Target, a PRD domain-containing protein from Lactobacillus: MIGLLTETKEKIEVLKKAEKADDKGIRFIQEIDKDFKNSNPYKVEMLLIHLLMVFERAKNNETVDTMPEELWQQITHKKSFSKANKYWKSIQDRVPYKINESEKQYVIMHLVNVISEGND

Starting binder, a 126-residue nanobody (VHH): QVQLVESGGGLVQAGGSLRLSCAASGRTFSINIMGWFRQAPGKEREIVGAIWIAGDLTYYADSVRGRVTISRDYAQNTVYLQMNSLKPEDTAVYYCAAAGRLLPRSSLTPENFDYWGQGTQVTVSS

Predicted structure:
């Protein structure tokens, strides 16, 4: 199986060369990647690339749409939500950029997706 | 720029099944939601169902609930619409659509989707 990590590294290099990702953002997602080596590599890629986009928006003072409340309620009711939320709390102080509540909710959505792989 | 291509339409007997595919290409990482719409002759284009890309979150219109399933192949950037127990009233052109922002269920209308496929005809004979 071709490892998604190789493909993900290539996409990250493209973003870095385009100045859409910086060294501290890249170092952060490399640390996050270590926690998900047994997860679905395509879901992990989605999480890591999303994080880089969050950091780019923060650098440019850009915003995202508010997370729709009905979607957030569905996310909080997922079996993996407790683990995803706990994981977020364990890493939030290391996040290299200040992010708002909507960005946090989108990150938790991705974490729920990545962590759910082992539930069944 | 995102391109969407539907496939899998055709003629089927009532009670039968079809699976539609929507392959996405281009800047697909900018998509947050994909939806399936349909338009029957003389009717307006209506939502069939949607999937919020970063999760297992799906929505289905009441007219098809229990008969359709939306699923995703992450590696191929493809979304599927599995339709079972088809009825003559399901006859329509089916369209794949995508949006770059998250939409609540109340906003799943054609004007809120940015990208559209060409459509694929589904005909259910009695």
């Amino acid at each position: 199986m071709i490892g998604l990590l190789t493909e993900t590294k290539e996409k990250i290099e493209v973003l870095k060369k385009a100045e859409k990702a910086d060294d501290k953002g890249i170092r952060f997602i490399q640390e996050i990647d270590k926690d998900f080596k047994n997860s679905n590599p395509y879901k992990v890629e989605m999480l890591l690339i999303h994080l880089l986009m969050v950091f780019e928006r923060a650098k440019n003072n850009e915003t995202v749409d508010t997370m729709p409340e009905e979607l957030w309620q569905q996310i909080t009711h997922k079996k993996s939500f407790s683990k995803a939320n706990k994981y977020w709390k364990s890493i939030q102080d290391r996040v290299p950029y200040k992010i708002n509540e909507s960005e946090k909710q989108y990150v938790i959505m991705h974490l729920v997706n990545v962590i759910s792989e082992g539930n069944d | 720029q995102v391109q969407l291509v539907e496939s899998g339409g055709g003629l089927v007997q009532a009670g039968g099944s079809l699976r539609l595919s929507c392959a996405a290409s281009g800047r697909t990482f900018s998509i947050n939601i994909m939806g399936w719409f349909r338009q029957a002759p003389g009717k307006e284009r209506e939502i069939v169902g949607a999937i919020w890309i970063a999760g297992d979150l799906t929505y289905y219109a009441d007219s098809v609930r229990g008969r359709v399933t939306i699923s995703r192949d992450y590696a191929q950037n493809t979304v599927y619409l599995q339709m079972n127990s088809l009825k003559p009233e399901d006859t329509a052109v089916y369209y794949c659509a995508a949006a770059g922002r998250l939409l609540p269920r109340s906003s799943l209308t054609p004007e809120n989707f940015d990208y559209w496929g060409q459509g694929t005809q589904v005909t259910v004979s009695s």

The site was largely helical. On the target it included a stretch around Y42, M46 and M53, a second running from D65 and P68 through E70 and L71 to K78, and a third bearing Y106, M109 and H110. In the starting binder, F29 of CDR1 and framework Y74 and A75 met the first stretch, while CDR2 and CDR3 shared the other two. Residues are numbered sequentially along each chain, not by an antibody convention. All structures were computed, and every effect on binding is a prediction drawn from them rather than a measurement. Each design was compared with its parent, the best sequence up to that point.

In the S30I/R105H variant, the bond with the target was predicted to be stronger than in the starting binder. In CDR3, R105 had packed against target E70 and formed a salt bridge with it. H105 instead made a backbone hydrogen bond to E70 and a hydrogen bond to target Q74. Position 30 in CDR1 had no persistent target contact as either serine or isoleucine. The interface changed visibly only at 105, but the gain could not be assigned to either mutation alone. Both were kept.

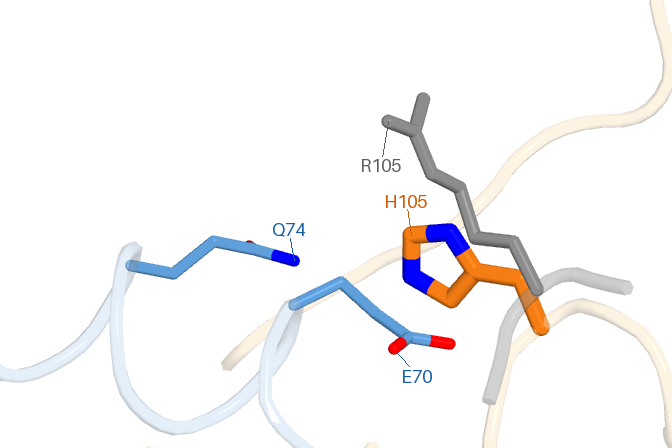
Binder R105H near target E70 and Q74, with the old side chain in gray, the new one in orange and target residues in blue. Dashes in these pictures mark polar contacts in a single prediction; the discussion ignores those that don't recur across predictions.

Variant G55A/L57I had a higher predicted target affinity than the parent. In CDR2, G55 had only grazed target K78 and M109, whereas A55 packed against I75 and M109 and made a backbone hydrogen bond to K78. I57 retained the leucine's contacts with target L71 and Q74 and added K78. Binder D56 gained a backbone hydrogen bond to K78 and H105 a further bond to E70, while A54 lost one to target N113. The added methyl group and the shifted branch point plausibly seated the loop more closely. This design became the parent.

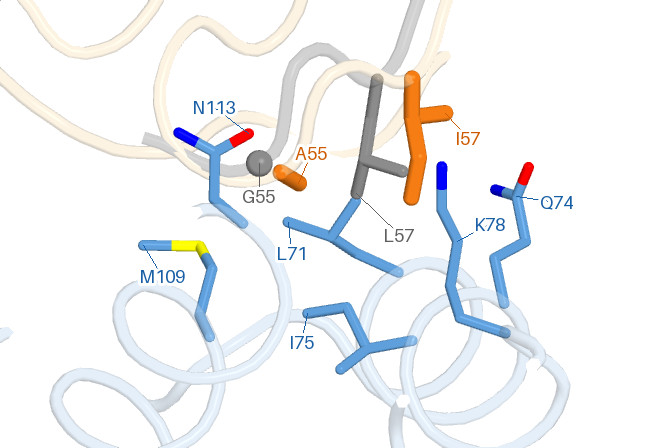
Binder G55A and L57I with target L71, Q74, I75, K78, M109 and N113.

When I53L, A54S, L102I and S106R were made together, the binder was predicted to bind the target worse. Two polar contacts appeared, a hydrogen bond from S54 to target H110 and a salt bridge from R106 to target E70. However, L53 largely gave up the packing of I53 on target M46, and I102 in CDR3 lost the leucine's contacts with target M67 and L71. Binder A55 also left I75, and both backbone bonds to K78 disappeared. The new polar pairs apparently did not offset these losses.

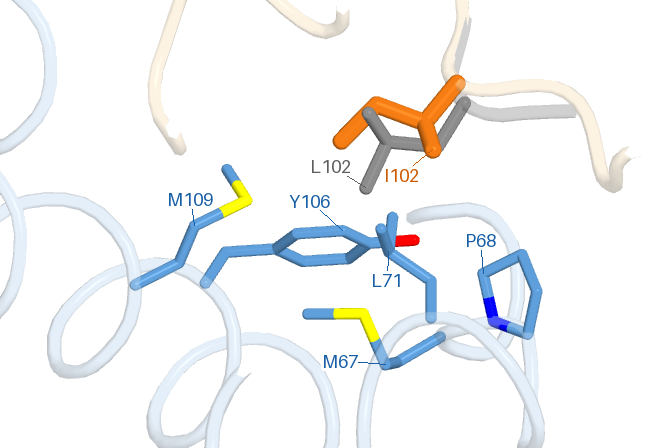
Binder L102I with target M67, P68, L71, Y106 and M109.

In the F29L/P104W variant, the modelled association was weaker than in the parent. F29 had rested on target I49 and M53. The smaller leucine lost M53 and lay against K11, E45, M46 and I49, a partly charged surface. W104 added target L71 to the proline's contacts with P68 and E70, but the neighboring H105 lost its hydrogen bonds to E70, and binder D56 lost its bond to K78. Removing either the aromatic ring or the proline's backbone constraint could have been responsible.

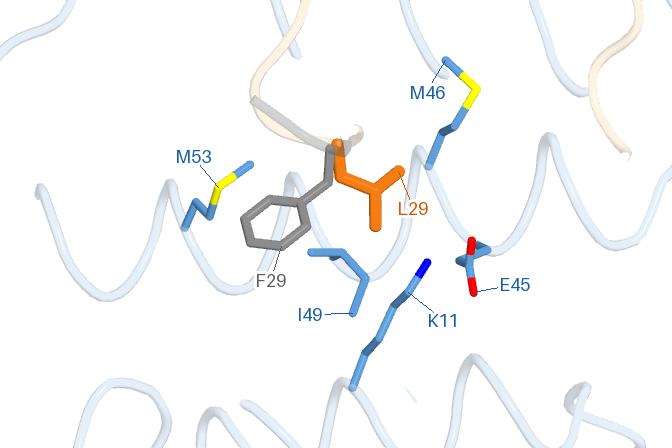
Binder F29L with target K11, E45, M46, I49 and M53.

Variant R101E/L102F had a far lower predicted affinity than the parent, and it adopted a different pose. R101 had lain loosely beside target D65, whereas E101, which would be expected to repel an aspartate, had no stable contact. F102 retained target Y106 and M109 but exchanged M67, P68 and L71 for H50 and H110. The charge reversal, the bulkier ring or both may have displaced CDR3.

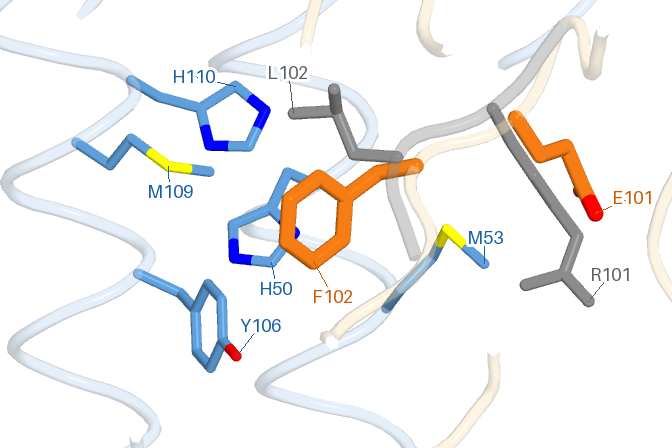
Binder L102F and R101E with target H50, M53, Y106, M109 and H110, the old binder being laid onto the new pose.

With D56W, L103I, P104L and H105R combined, the binder was expected to bind far worse. In the parent, binder D56 had bonded to target K78, L103 had brushed P68, P104 had packed on P68 and E70, and H105 had bonded to E70. The variant could not be placed reliably on the target, so no new contacts were available to explain the result or to single out a mutation.

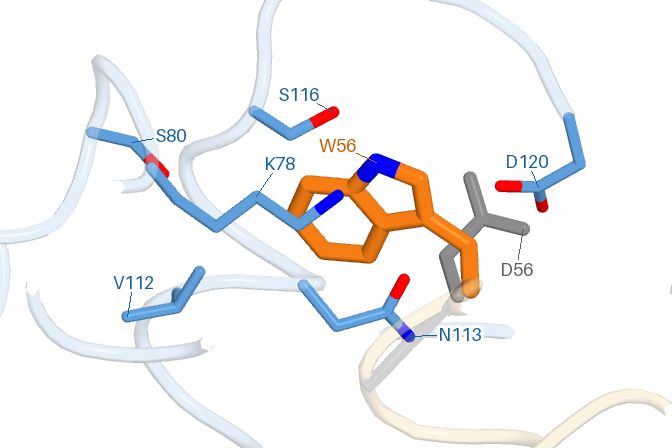
Binder D56W with target K78, S80, V112, N113, S116 and D120.

In the I53L/A55V/I57L/L102I variant, binding was predicted to be far weaker than in the parent. L53 again made only slight contact with target M46. V55 retained M109 but lost I75 and the backbone bond to K78, L57 lost L71, and I102 lost M67. Binder A54 regained its bond to target N113, while D56 lost its bond to K78. Although each exchange was chemically conservative, each shed a contact, suggesting that side-chain shape mattered here as well as hydrophobicity.

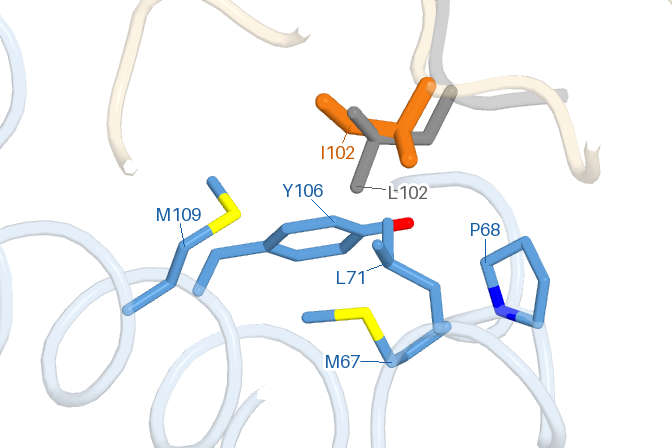
Binder L102I with target M67, P68, L71, Y106 and M109.

Variant I53F had a lower computed affinity than the parent. Where isoleucine had packed against target M46, the phenylalanine only skimmed M46 and N113. Binder A55 also lost target I75, and D56 its bond to K78. As a lone mutation, it showed that position 53 influenced the rest of CDR2. Since leucine had also made poor contact, the β-branched isoleucine may have helped to hold the loop in place.

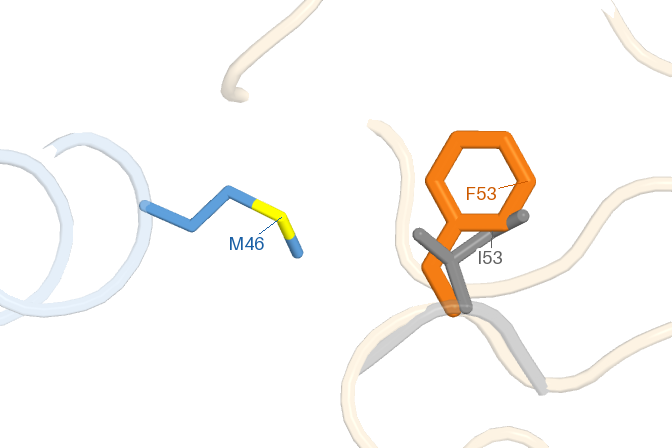
Binder I53F beside target M46.

When S106Y was introduced, the binder was predicted to bind worse. The serine, in CDR3, had scarcely reached target E70. The tyrosine packed against V64, D65 and the target's own Y106, but did so in a different pose. Its new contacts therefore seemed to come at the expense of the parent's arrangement.

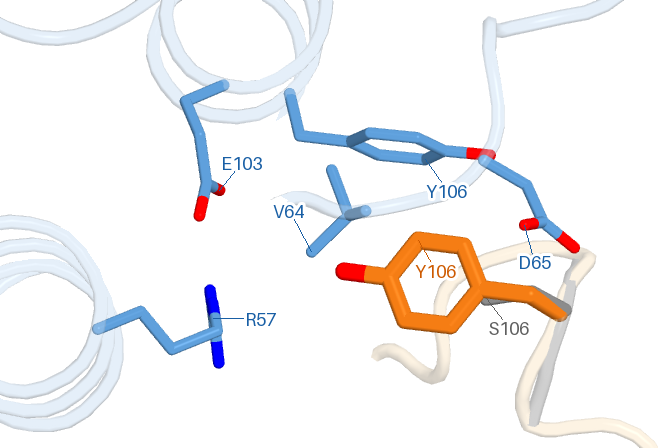
Binder S106Y with target R57, V64, D65, E103 and Y106, the old binder being laid onto the new pose.

In the L102Q/P104R variant, the predicted interaction was weaker than in the parent. Q102 retained target P68 and Y106 but lost M67, L71 and M109, as might be expected of a polar amide in a nonpolar patch. R104 only grazed P68 and lacked the proline's packing on E70. Binder A55 left target I75, and the backbone bonds from D56 to K78 and from H105 to E70 were lost.

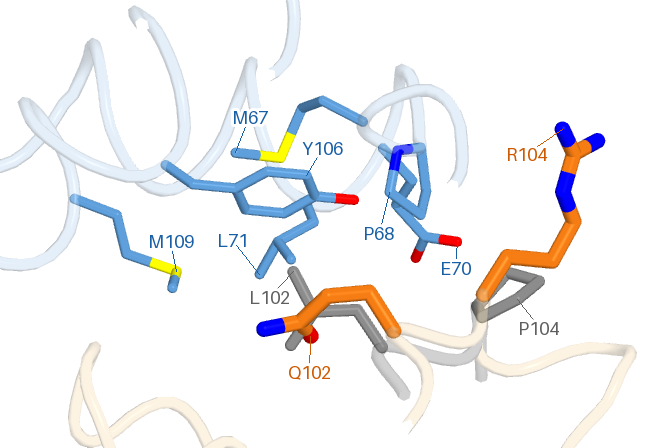
Binder L102Q and P104R with target M67, P68, E70, L71, Y106 and M109.

Variant F29I/I53F/L102V/L103M had a much lower predicted affinity than the parent. I29 lost target M53 and packed on E45 and I49, F53 sat loosely by M46, and the short V102 reached only Y106. M103 was as peripheral to target P68 as the leucine had been. In CDR2, A54 regained its bond to N113, but A55 lost I75, and D56 and I57 both lost K78. Packing had thinned in all three CDRs, which probably accounted for the size of the decline.

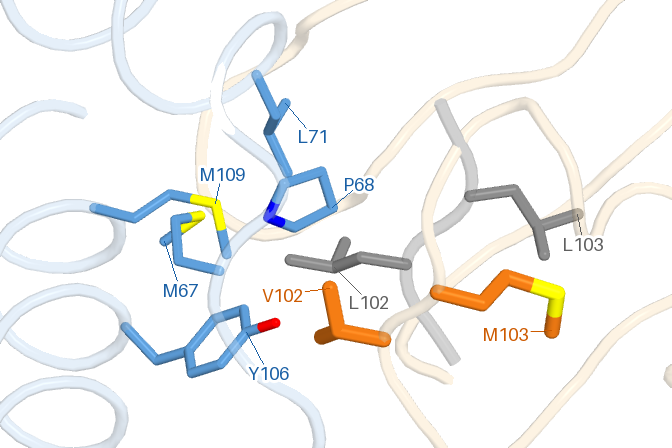
Binder L102V and L103M with target M67, P68, L71, Y106 and M109.

With I57V and L102I, the binder was expected to bind worse. V57, one carbon shorter, kept target L71 and Q74 but no longer reached K78. I102 held only P68 and Y106, losing M67, L71 and M109. Binder Y74 gained a hydrogen bond to target N113, and H105 lost its backbone bond to E70. Isoleucine at 102 missed M67 in every modelled complex that contained it, perhaps because its branch lies too near the backbone.

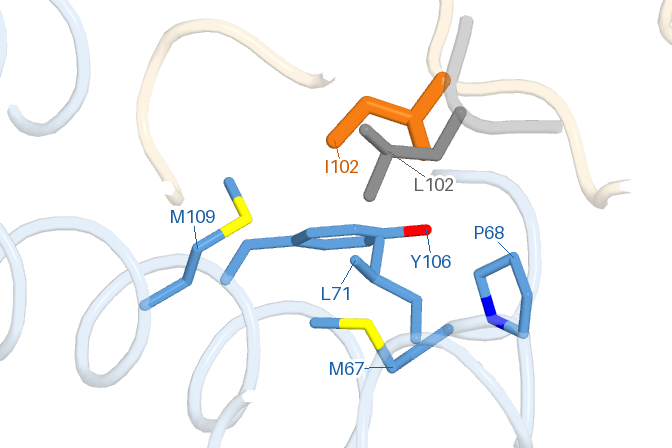
Binder L102I with target M67, P68, L71, Y106 and M109.

In the H105R variant, the bond with the target was predicted to be stronger than in the parent. A salt bridge to target E70 replaced the histidine's hydrogen bonds, and binder Y74 gained a hydrogen bond to target N113. Arginine carries a full positive charge, which likely suited the glutamate better in this background. The reversion suggested that the earlier gain from S30I/R105H had come from S30I or had depended on the surrounding sequence. R105 was carried forward.

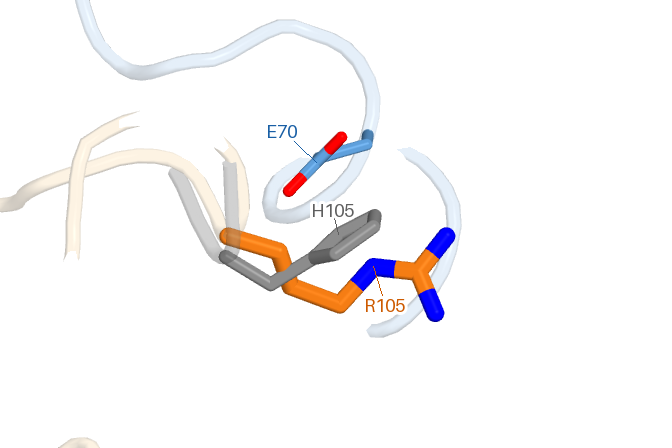
Binder H105R beside target E70.

Variant W52Y had a higher predicted affinity than the parent. Both aromatic residues packed against target L71 from CDR2, and the hydrogen bonds from binder D56 to K78 and from binder Y74 to N113 were lost. The contacts did not explain the gain, although they indicated that neither bond was essential. Y52 was retained.

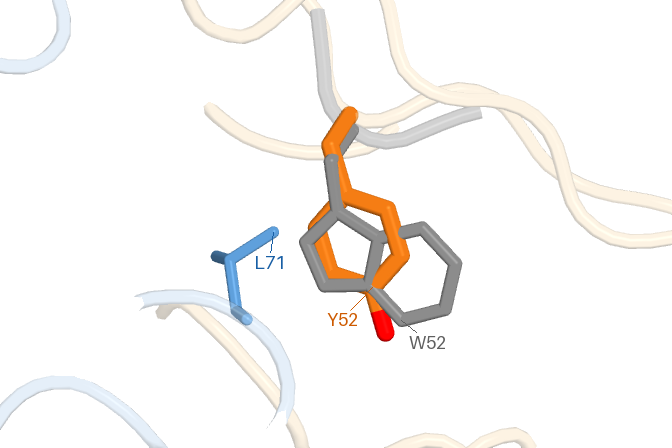
Binder W52Y beside target L71.

When F29Y, I33T, G100R and L103P were combined, the binder was predicted to bind better. Y29 preserved the aromatic packing on target I49 and M53 and extended it to L15. Positions 33 and 100 had no lasting target contact before or after, and P103, like the leucine, only brushed P68. Binder R101 now packed against target D65. The added reach of Y29 or a stiffer CDR3 may have helped, but no mutation was tested alone. All four were kept.

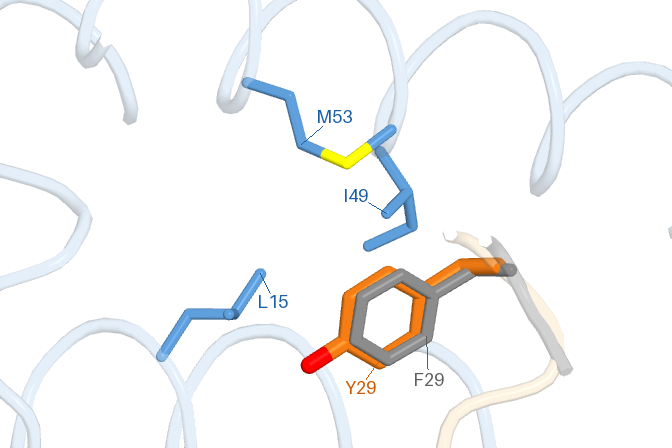
Binder F29Y with target L15, I49 and M53.

This design was the best overall, with a confidently modelled interface and far better predicted binding than the start. It carried F29Y, S30I, I33T, W52Y, G55A, L57I, G100R and L103P.

Final sequence: QVQLVESGGGLVQAGGSLRLSCAASGRTYIINTMGWFRQAPGKEREIVGAIYIAADITYYADSVRGRVTISRDYAQNTVYLQMNSLKPEDTAVYYCAAARRLPPRSSLTPENFDYWGQGTQVTVSS

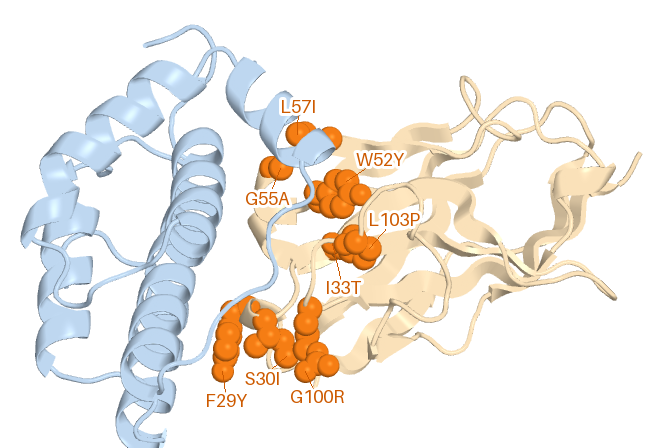
The whole final complex, with the target in pale blue, the binder in pale orange and side chains that differ from the start as orange spheres.

Overall, the predictions favored closely fitted nonpolar packing flanked by basic residues. In CDR3, they favored leucine at 102, spanning target M67, P68, L71, Y106 and M109, and proline at 104 against P68. Every design that replaced either fared worse, though always alongside other mutations. Arginine suited positions 101 and 105, which in the final model formed a salt bridge to target D65 and a backbone hydrogen bond to E70, respectively. In CDR2, the preferred residues were tyrosine at 52 on target L71, isoleucine at 53, alanine at 54 and 55 against M109, H110 and I75, and isoleucine at 57 reaching K78. An aromatic residue at 29 covered target I49 and M53, while framework Y74 and A75, never varied, lay against target Y42. The predictions disfavored bulky replacements at binder 53 and 106 and, less certainly, an acidic residue at 101, aliphatic residues at 29, and new polar contacts gained at the cost of existing packing.